Shaping a nanobody against a Nitrospirillum DUF7336 protein

The surface this nanobody covers on its target, a DUF7336 domain-containing protein from Nitrospirillum, runs from an exposed strand with hydrophobic side chains around it, through a lysine-bearing loop, to an acidic C-terminal tail. Every structure and binding outcome here is computed, and none is measured.

Target sequence: MNTVYLLYHCYSTEYGENQKMIGVFSDYGKCQHAIEEISDKPGFVDHIDGFNIVEIPMDKTKSDFYLTLIED

Starting nanobody, numbered sequentially along its chain: QVQLQESGGGLVQAGGSLRLSCAASGSDSSLKMMDWDRQAPGKQRELVATISRSGRTLYADSVKGRFTISRDNAKNTVYLQMNSLKPEDTAVYYCNAIQRKGRFYFVLYWGQGTQVTVSS

Modelled complex:
Amino acid sequence: MNTVYLLYHCYSTEYGENQKMIGVFSDYGKCQHAIEEISDKPGFVDHIDGFNIVEIPMDKTKSDFYLTLIED
Amino acid sequence: QVQLQESGGGLVQAGGSLRLSCAASGSDSSLKMMDWDRQAPGKQRELVATISRSGRTLYADSVKGRFTISRDNAKNTVYLQMNSLKPEDTAVYYCNAIQRKGRFYFVLYWGQGTQVTVSS
């Protein structure tokens, strides 16, 4: 089964949720590279643990994703 | 390596109940969030219910008060109790699970689906 890698950034504050899809990548290393390129920028630098790489099956539909409900 | 297997579907009359199960198998799978989705013929897949490892839940508005999601972490199994079933609940129901594999890294697993048919 072929997979893709969704790179997503999200965090919550007292004012609400901040969510951003950064990109879809063909492999994990490209996601890491993208994180490295943007991790020091406003919106990311204070929320490093907001990055999420989700490995997902290609060519399948999915309902909504509530990544902020994923507990560590 | 994680495999999800749904069971418990079937044919039931409107107003009836069914209980779905989804067992996760793998050498040591301790899963994070687990979901039930559904897809009716000709419709888009929709979220039905989700449960975190700690037991926090979220439900679609269309099933609130009728469906209950639960999980048994020792068995790596998630359940969906479906009460007061309606013909519009007819669909293939899919189990999904998310495994954390690293600081930023998650893998989504899909089940194969179980048919629920509610006759009027």
């Amino acid at each position: 089964m072929n997979t893709v890698y969704l790179l997503y950034h999200c965090y919550s504050t007292e004012y609400g949720e901040n969510q951003k899809m950064i990109g879809v990548f063909s492999d994990y290393g490209k996601c890491q590279h993208a994180i490295e390129e943007i991790s020091d920028k406003p919106g990311f630098v204070d929320h490093i643990d907001g990055f999420n790489i989700v490995e997902i099956p290609m060519d399948k539909t999915k309902s909504d994703f509530y990544l902020t409900l994923i507990e560590d | 390596q994680v495999q999800l297997q749904e069971s418990g579907g079937g044919l039931v009359q409107a107003g009836g109940s069914l209980r779905l199960s989804c067992a996760a198998s793998g050498s040591d799978s301790s899963l994070k969030m687990m979901d039930w989705d559904r897809q009716a013929p000709g419709k888009q897949r929709e979220l039905v219910a989700t449960i975190s490892r700690s037991g926090r839940t979220l439900y679609a508005d269309s099933v609130k008060g009728r469906f209950t999601i639960s999980r048994d972490n020792a068995k790596n199994t998630v359940y969906l109790q479906m009460n007061s079933l309606k013909p519009e609940d007819t669909a293939v129901y899919y189990c999904n699970a998310i495994q954390r594999k690293g600081r930023f890294y998650f893998v989504l697993y899909w089940g194969q689906g179980t048919q629920v048919t509610v006759s009027s």

At the start, the binder's CDR3 pairs its backbone with target I53 and E55. Binder D35 and D37 form salt bridges with target K62, and all three CDRs meet the tail. Each step makes a mutation in the template, meaning the best design so far.

If we swap in D35Y in CDR1, does the binder hold the target any differently? Not really: the predicted hold is about the same, and the template stays. The aspartate's salt bridge to target K62 gives way to a tyrosine that only grazes K62 and F65. Binder D37 also pairs with that lysine, which may make D35 dispensable.

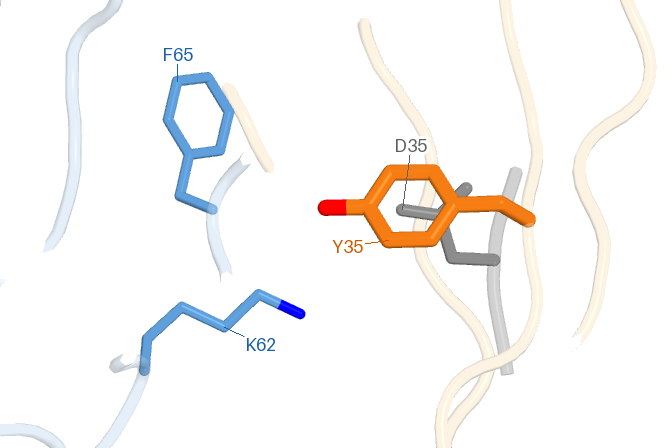
D35Y beside target K62 and F65, with the old side chain gray, the new one orange and target residues blue. These views use one predicted model apiece and draw its polar contacts as dashes; some don't hold up in repeat predictions, and the text doesn't count them.

Does F106Y in CDR3 bind more tightly than the template? No, predicted binding is essentially unchanged, so F106 remains. Either ring rests against target N52 and I70, with the backbone paired to I53 and E55. Tyrosine gives up target V54 and gains a hydrogen bond to E71, while binder S52 and S54 lose hydrogen bonds to that glutamate, perhaps an even trade.

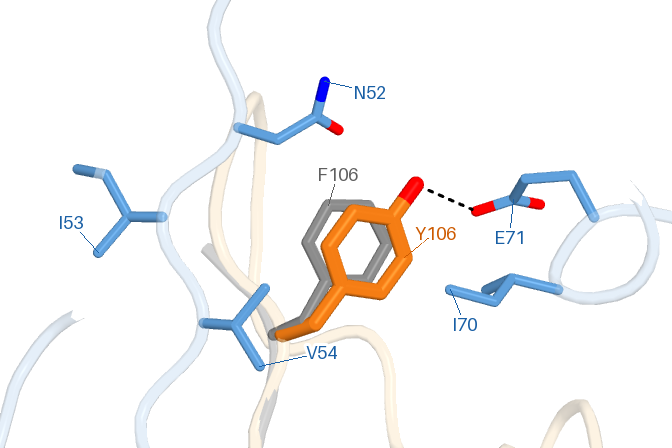
F106Y with target N52, I53, V54, I70 and E71.

How should Y105F in CDR3 be categorised? It is affinity-neutral in the prediction and is not adopted. Removing the hydroxyl costs a hydrogen bond to target E55, but the ring still lies against Y5, Y28 and E55 and adds I53. Aromatic packing seems sufficient in this template.

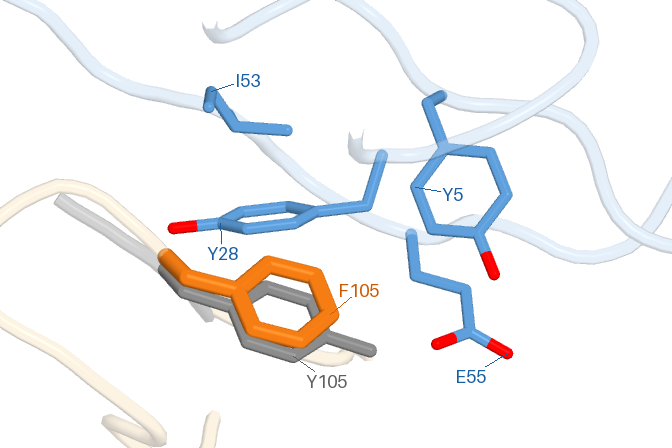
Y105F among target Y5, Y28, I53 and E55.

Is there any binding benefit from V107Y in CDR3? None: it is a predicted liability and is dropped. Valine sits against target E55, whereas the tyrosine variant cannot be placed reliably. A compact, beta-branched residue may suit this paired strand better than a large ring.

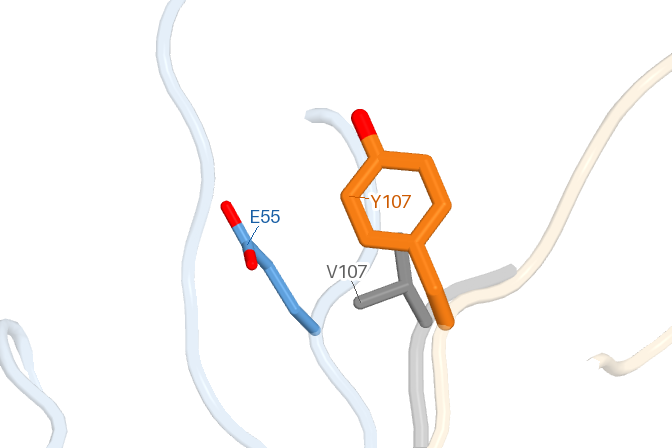
V107Y next to target E55.

Will Y105N let the binder engage the target more strongly? No, the expected engagement is weaker, and Y105 stays. The variant has no trustworthy pose from which to read contacts. Since phenylalanine is tolerated in the same template, the likely problem is losing the ring that covers target Y5 and Y28.

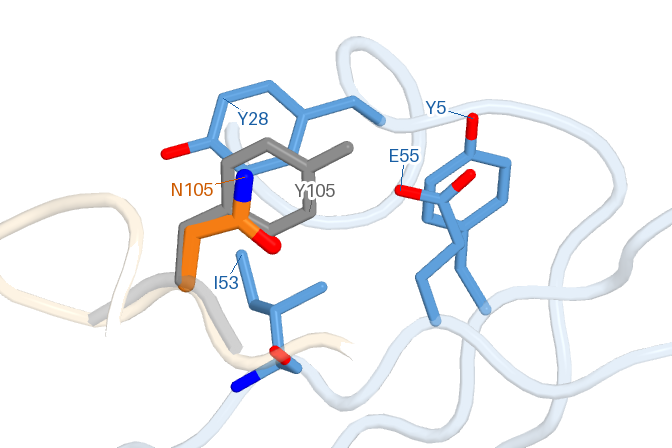
Y105N with target Y5, Y28, I53 and E55.

Does R100L in CDR3 weaken or strengthen the binder's grip? It greatly weakens the predicted grip and is discarded. Arginine forms a salt bridge with target D72, while leucine leaves the binder's placement uncertain. A purely hydrophobic side chain is plausibly a poor partner for the acidic tail.

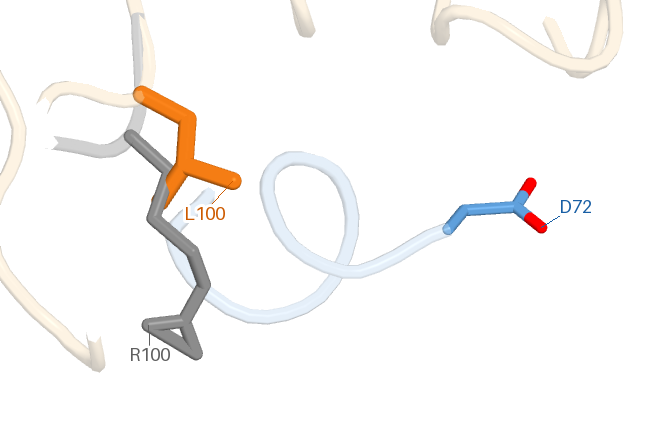
R100L beside target D72.

With F104Y in CDR3, does the binder hold on any differently? Not really, by prediction, so the template is unchanged. Tyrosine keeps phenylalanine's contacts with target I35, I48 and F51 and its backbone bond to I53, and now leans on I53 too. This hydrophobic patch apparently has room for a hydroxyl but offers no reward for it.

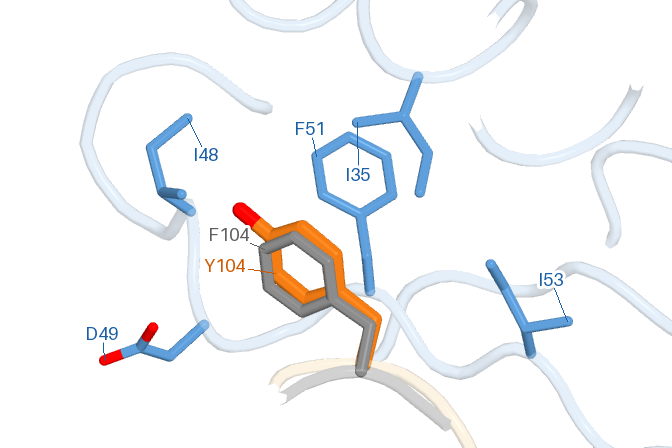
F104Y among target I35, I48, F51 and I53.

Does F104M bind more tightly than the template? No, computed binding is much the same, and F104 is retained. Methionine loses target I35 and I48 but keeps F51 and the backbone bond to I53. Those shared contacts may be the main requirement at this position.

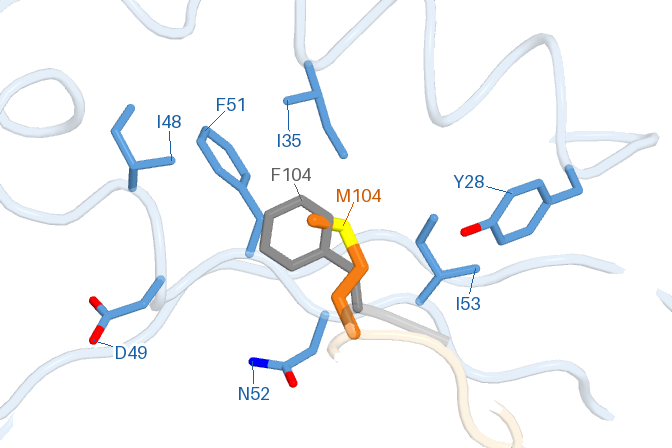
F104M among target I35, I48, F51 and I53.

Is S54G in CDR2 affinity-enhancing, affinity-reducing or neutral? It is predicted to be neutral and is not carried forward. Serine hydrogen-bonds to target E71, whereas glycine merely brushes D72. The salt bridge from binder R100 to target D72 also disappears, suggesting that no particular arrangement of the tail is essential in this template.

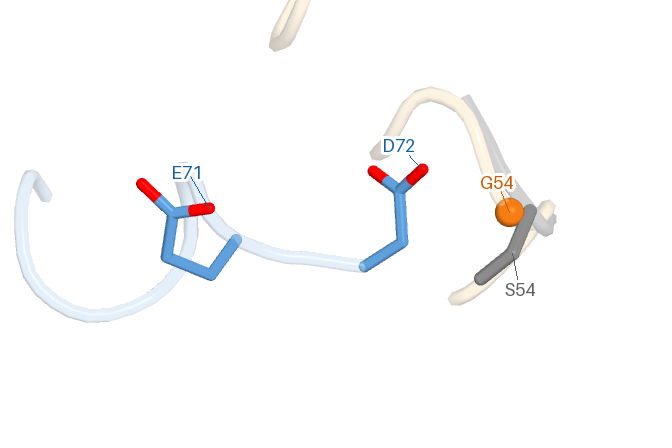
S54G near target E71 and D72.

Any binding benefit from R103Y in CDR3? Neither benefit nor harm is predicted, so R103 stays. Its salt bridge with target D49 becomes a hydrogen bond from tyrosine. An uncharged donor that reaches the aspartate seems an adequate substitute here.

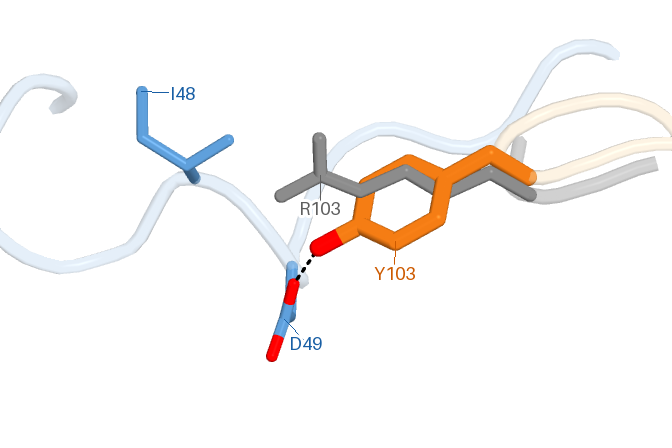
R103Y with target I48 and D49.

Will R100I make the binder engage more strongly? No, predicted engagement is far weaker, and arginine remains. Isoleucine cannot form the salt bridge to target D72, and no dependable pose emerges. As with leucine, the result suggests a need for a long, charged side chain. That particular bridge cannot be the whole explanation, since S54G loses it without penalty.

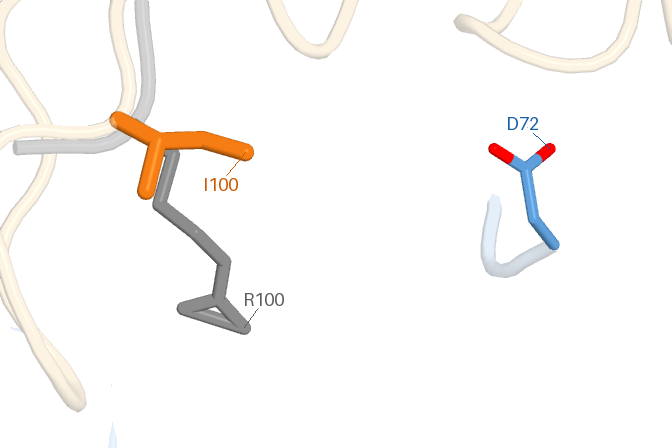
R100I beside target D72.

Does L108A in CDR3 loosen or tighten the grip? It greatly tightens the modelled grip, and this variant becomes the template. Leucine presses against target I56, K62 and F65, while alanine keeps only F65 and the backbone bond to E55. Binder D37 also gains a hydrogen bond to the backbone of target S63. Removing bulk may let the binder settle more closely against this loop.

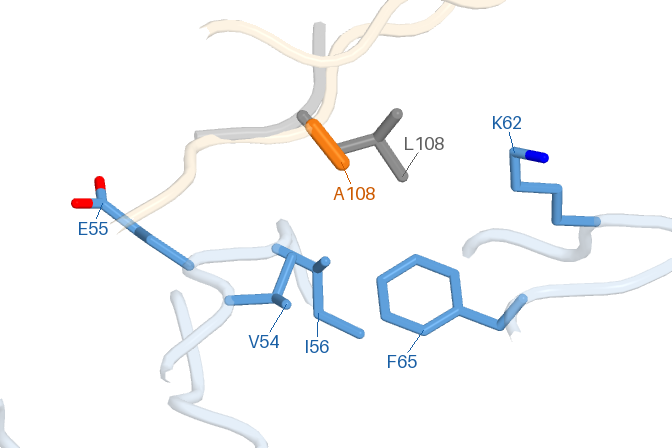
L108A with target V54, E55, I56, K62 and F65.

If we add L58K in CDR2, does the hold change? Yes, the binder is predicted to hold on better, and K58 joins the template. Leucine by now only skims target L69, and lysine has no lasting target contact, so direct contacts do not explain the gain. Elsewhere, binder K32 gains a salt bridge to target D72, and binder M33 meets target I70 and E71. Extra positive charge near the acidic tail may help.

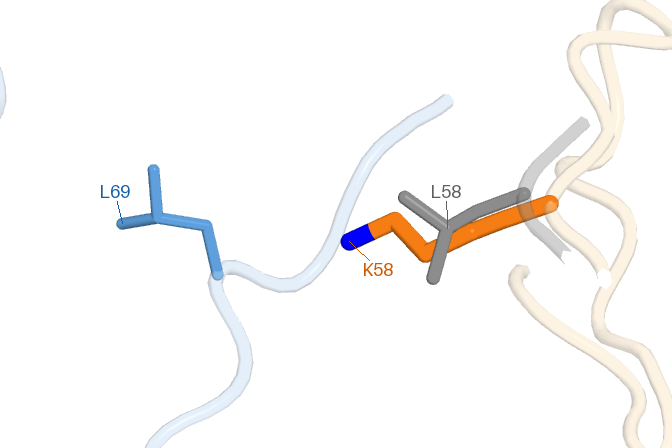
L58K near target L69.

Does R53P in CDR2 bind more tightly than the template? Yes, tighter binding is predicted, and the mutation is kept. Arginine lies against target D72, whereas proline lies against E71. Binder K32 switches its salt bridge from target D72 to E71, and binder M33 gains a backbone bond with target I70. Proline's rigidity may shape CDR2 so that the tail settles along CDR1.

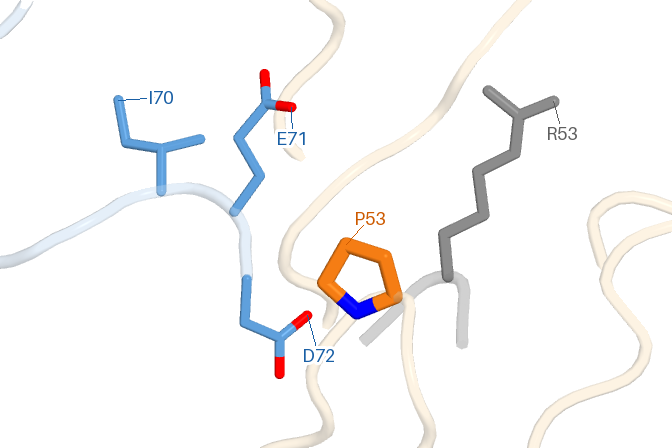
R53P with target I70, E71 and D72.

Which category does R103F fall into? It is affinity-reducing in the prediction and is left out. Phenylalanine touches target D49 but cannot replace arginine's salt bridge. The tolerance of tyrosine, though in an earlier template, suggests that the missing feature is a polar group able to bond with the carboxylate.

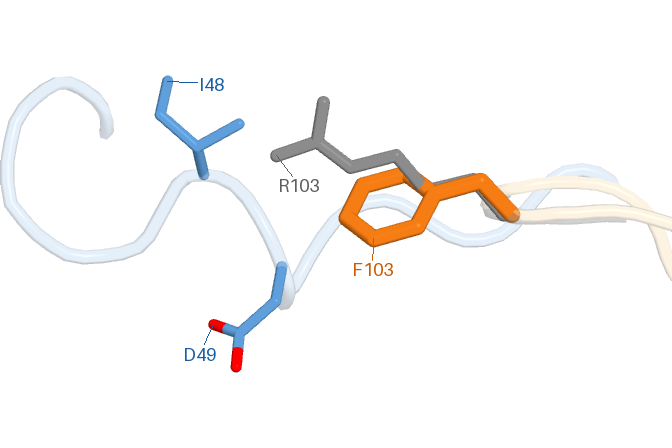
R103F with target I48 and D49.

Is there any benefit from Y105F in the present template? None: this time it is a predicted liability, so tyrosine stays. The ring again contacts target Y5, Y28, I53 and E55 and loses the hydrogen bond to E55, while binder D37 loses its packing against target K62. The hydroxyl may matter more now that the interface has shifted. A neutral result in one background need not carry over to another.

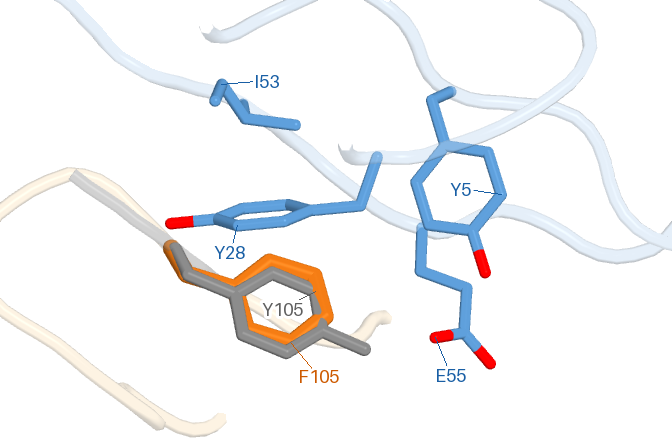
Y105F against target Y5, Y28, I53 and E55.

Will A108M let the binder engage more strongly? No, it is expected to engage less strongly, and alanine is retained. Methionine keeps the backbone bond to target E55 and adds contacts with V54, I56 and F65. However, binder K32 loses its salt bridge to target E71, and binder M33 its backbone bond to target I70. As with leucine, more local packing seems to come at the expense of the overall fit.

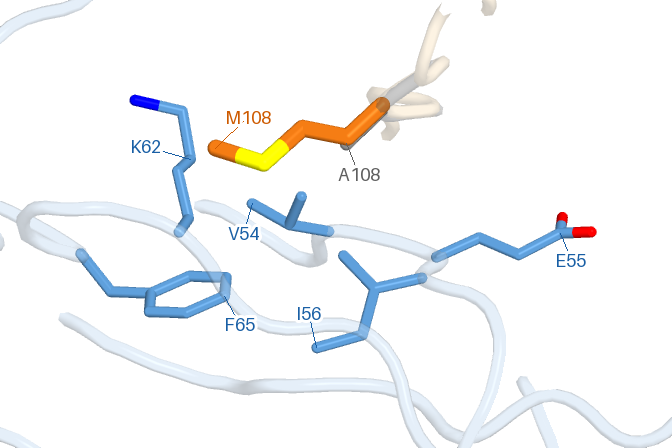
A108M with target V54, E55, I56, K62 and F65.

Does R103N weaken or strengthen the grip? It weakens the computed grip severely and is discarded. The salt bridge to target D49 is gone, and asparagine makes only glancing contact with target Y28. Bonds from binder K32 and S54 to the tail are lost too. Asparagine is polar, but probably too short to reach D49 as arginine and tyrosine do.

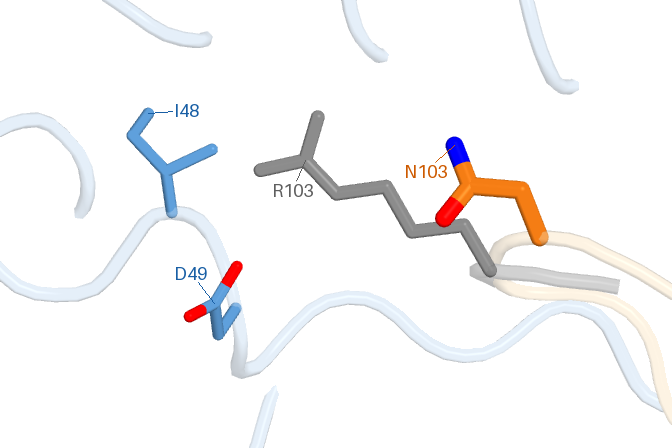
R103N with target I48 and D49.

If we swap in S54N, does the binder hold on any differently? Yes, its predicted hold is far weaker, so serine remains. In this template S54 hydrogen-bonds to target D72 through backbone and side chain, whereas asparagine finds no stable partner. The binder's K32 salt bridge to target E71 and M33 backbone bond to target I70 also go. Glycine's earlier neutrality suggests that the added bulk is at fault, or that serine matters more once the tail has shifted.

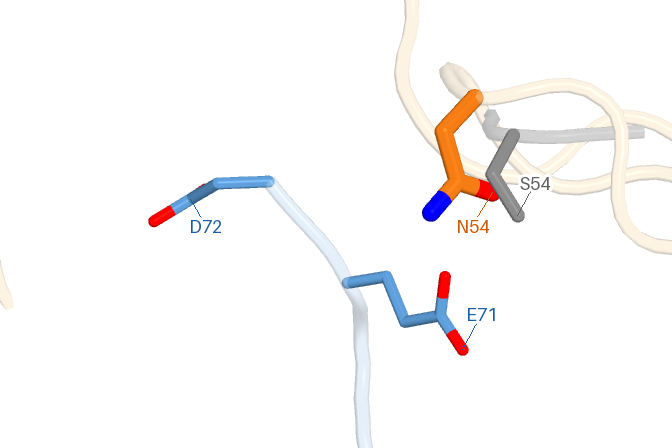
S54N near target E71 and D72.

The best design overall is R53P/L58K/L108A, which is predicted to bind far better than the start and has a confidently modelled interface.

Final sequence: QVQLQESGGGLVQAGGSLRLSCAASGSDSSLKMMDWDRQAPGKQRELVATISPSGRTKYADSVKGRFTISRDNAKNTVYLQMNSLKPEDTAVYYCNAIQRKGRFYFVAYWGQGTQVTVSS

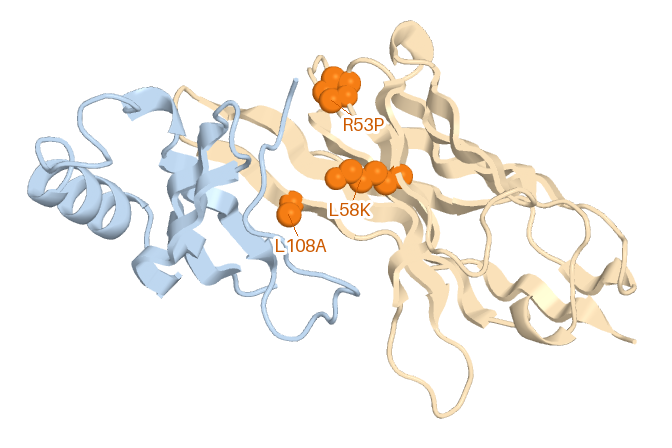
The final complex, with the target pale blue, the binder pale orange and the R53P/L58K/L108A side chains as orange spheres.

What, then, does this target want from a binder? The predictions favor a CDR3 whose backbone at positions 104, 106 and 108 pairs with target I53 and E55. Along it they favor a long hydrogen-bond donor at 103, such as arginine, to reach target D49, and a sizeable hydrophobic side chain at 104 against target F51. Tyrosine suits 105, covering target Y5 and Y28 while bonding to E55. Either phenylalanine or tyrosine serves at 106, followed by compact valine at 107 and small alanine at 108.

At the target's K62 loop, the modelled interface uses binder D35 and D37 for charge and R45 and W110 for packing, although D35 is replaceable in the starting design. At the acidic tail, the predictions favor positive charge: binder K32 and R100 pair with target E71, binder R56 pairs with target D72, and binder K58 helps without steady contact. Binder P53 and S54 complete an arrangement in which M33 bonds to the backbone of target I70.

The changes predicted to hurt are aliphatic replacements at binder position 100, short or nonpolar side chains at 103, loss of the ring at 105 (or of its hydroxyl in the refined interface), and added bulk at 54, 107 or 108. Against this target, a side chain that touches more does not necessarily improve predicted binding.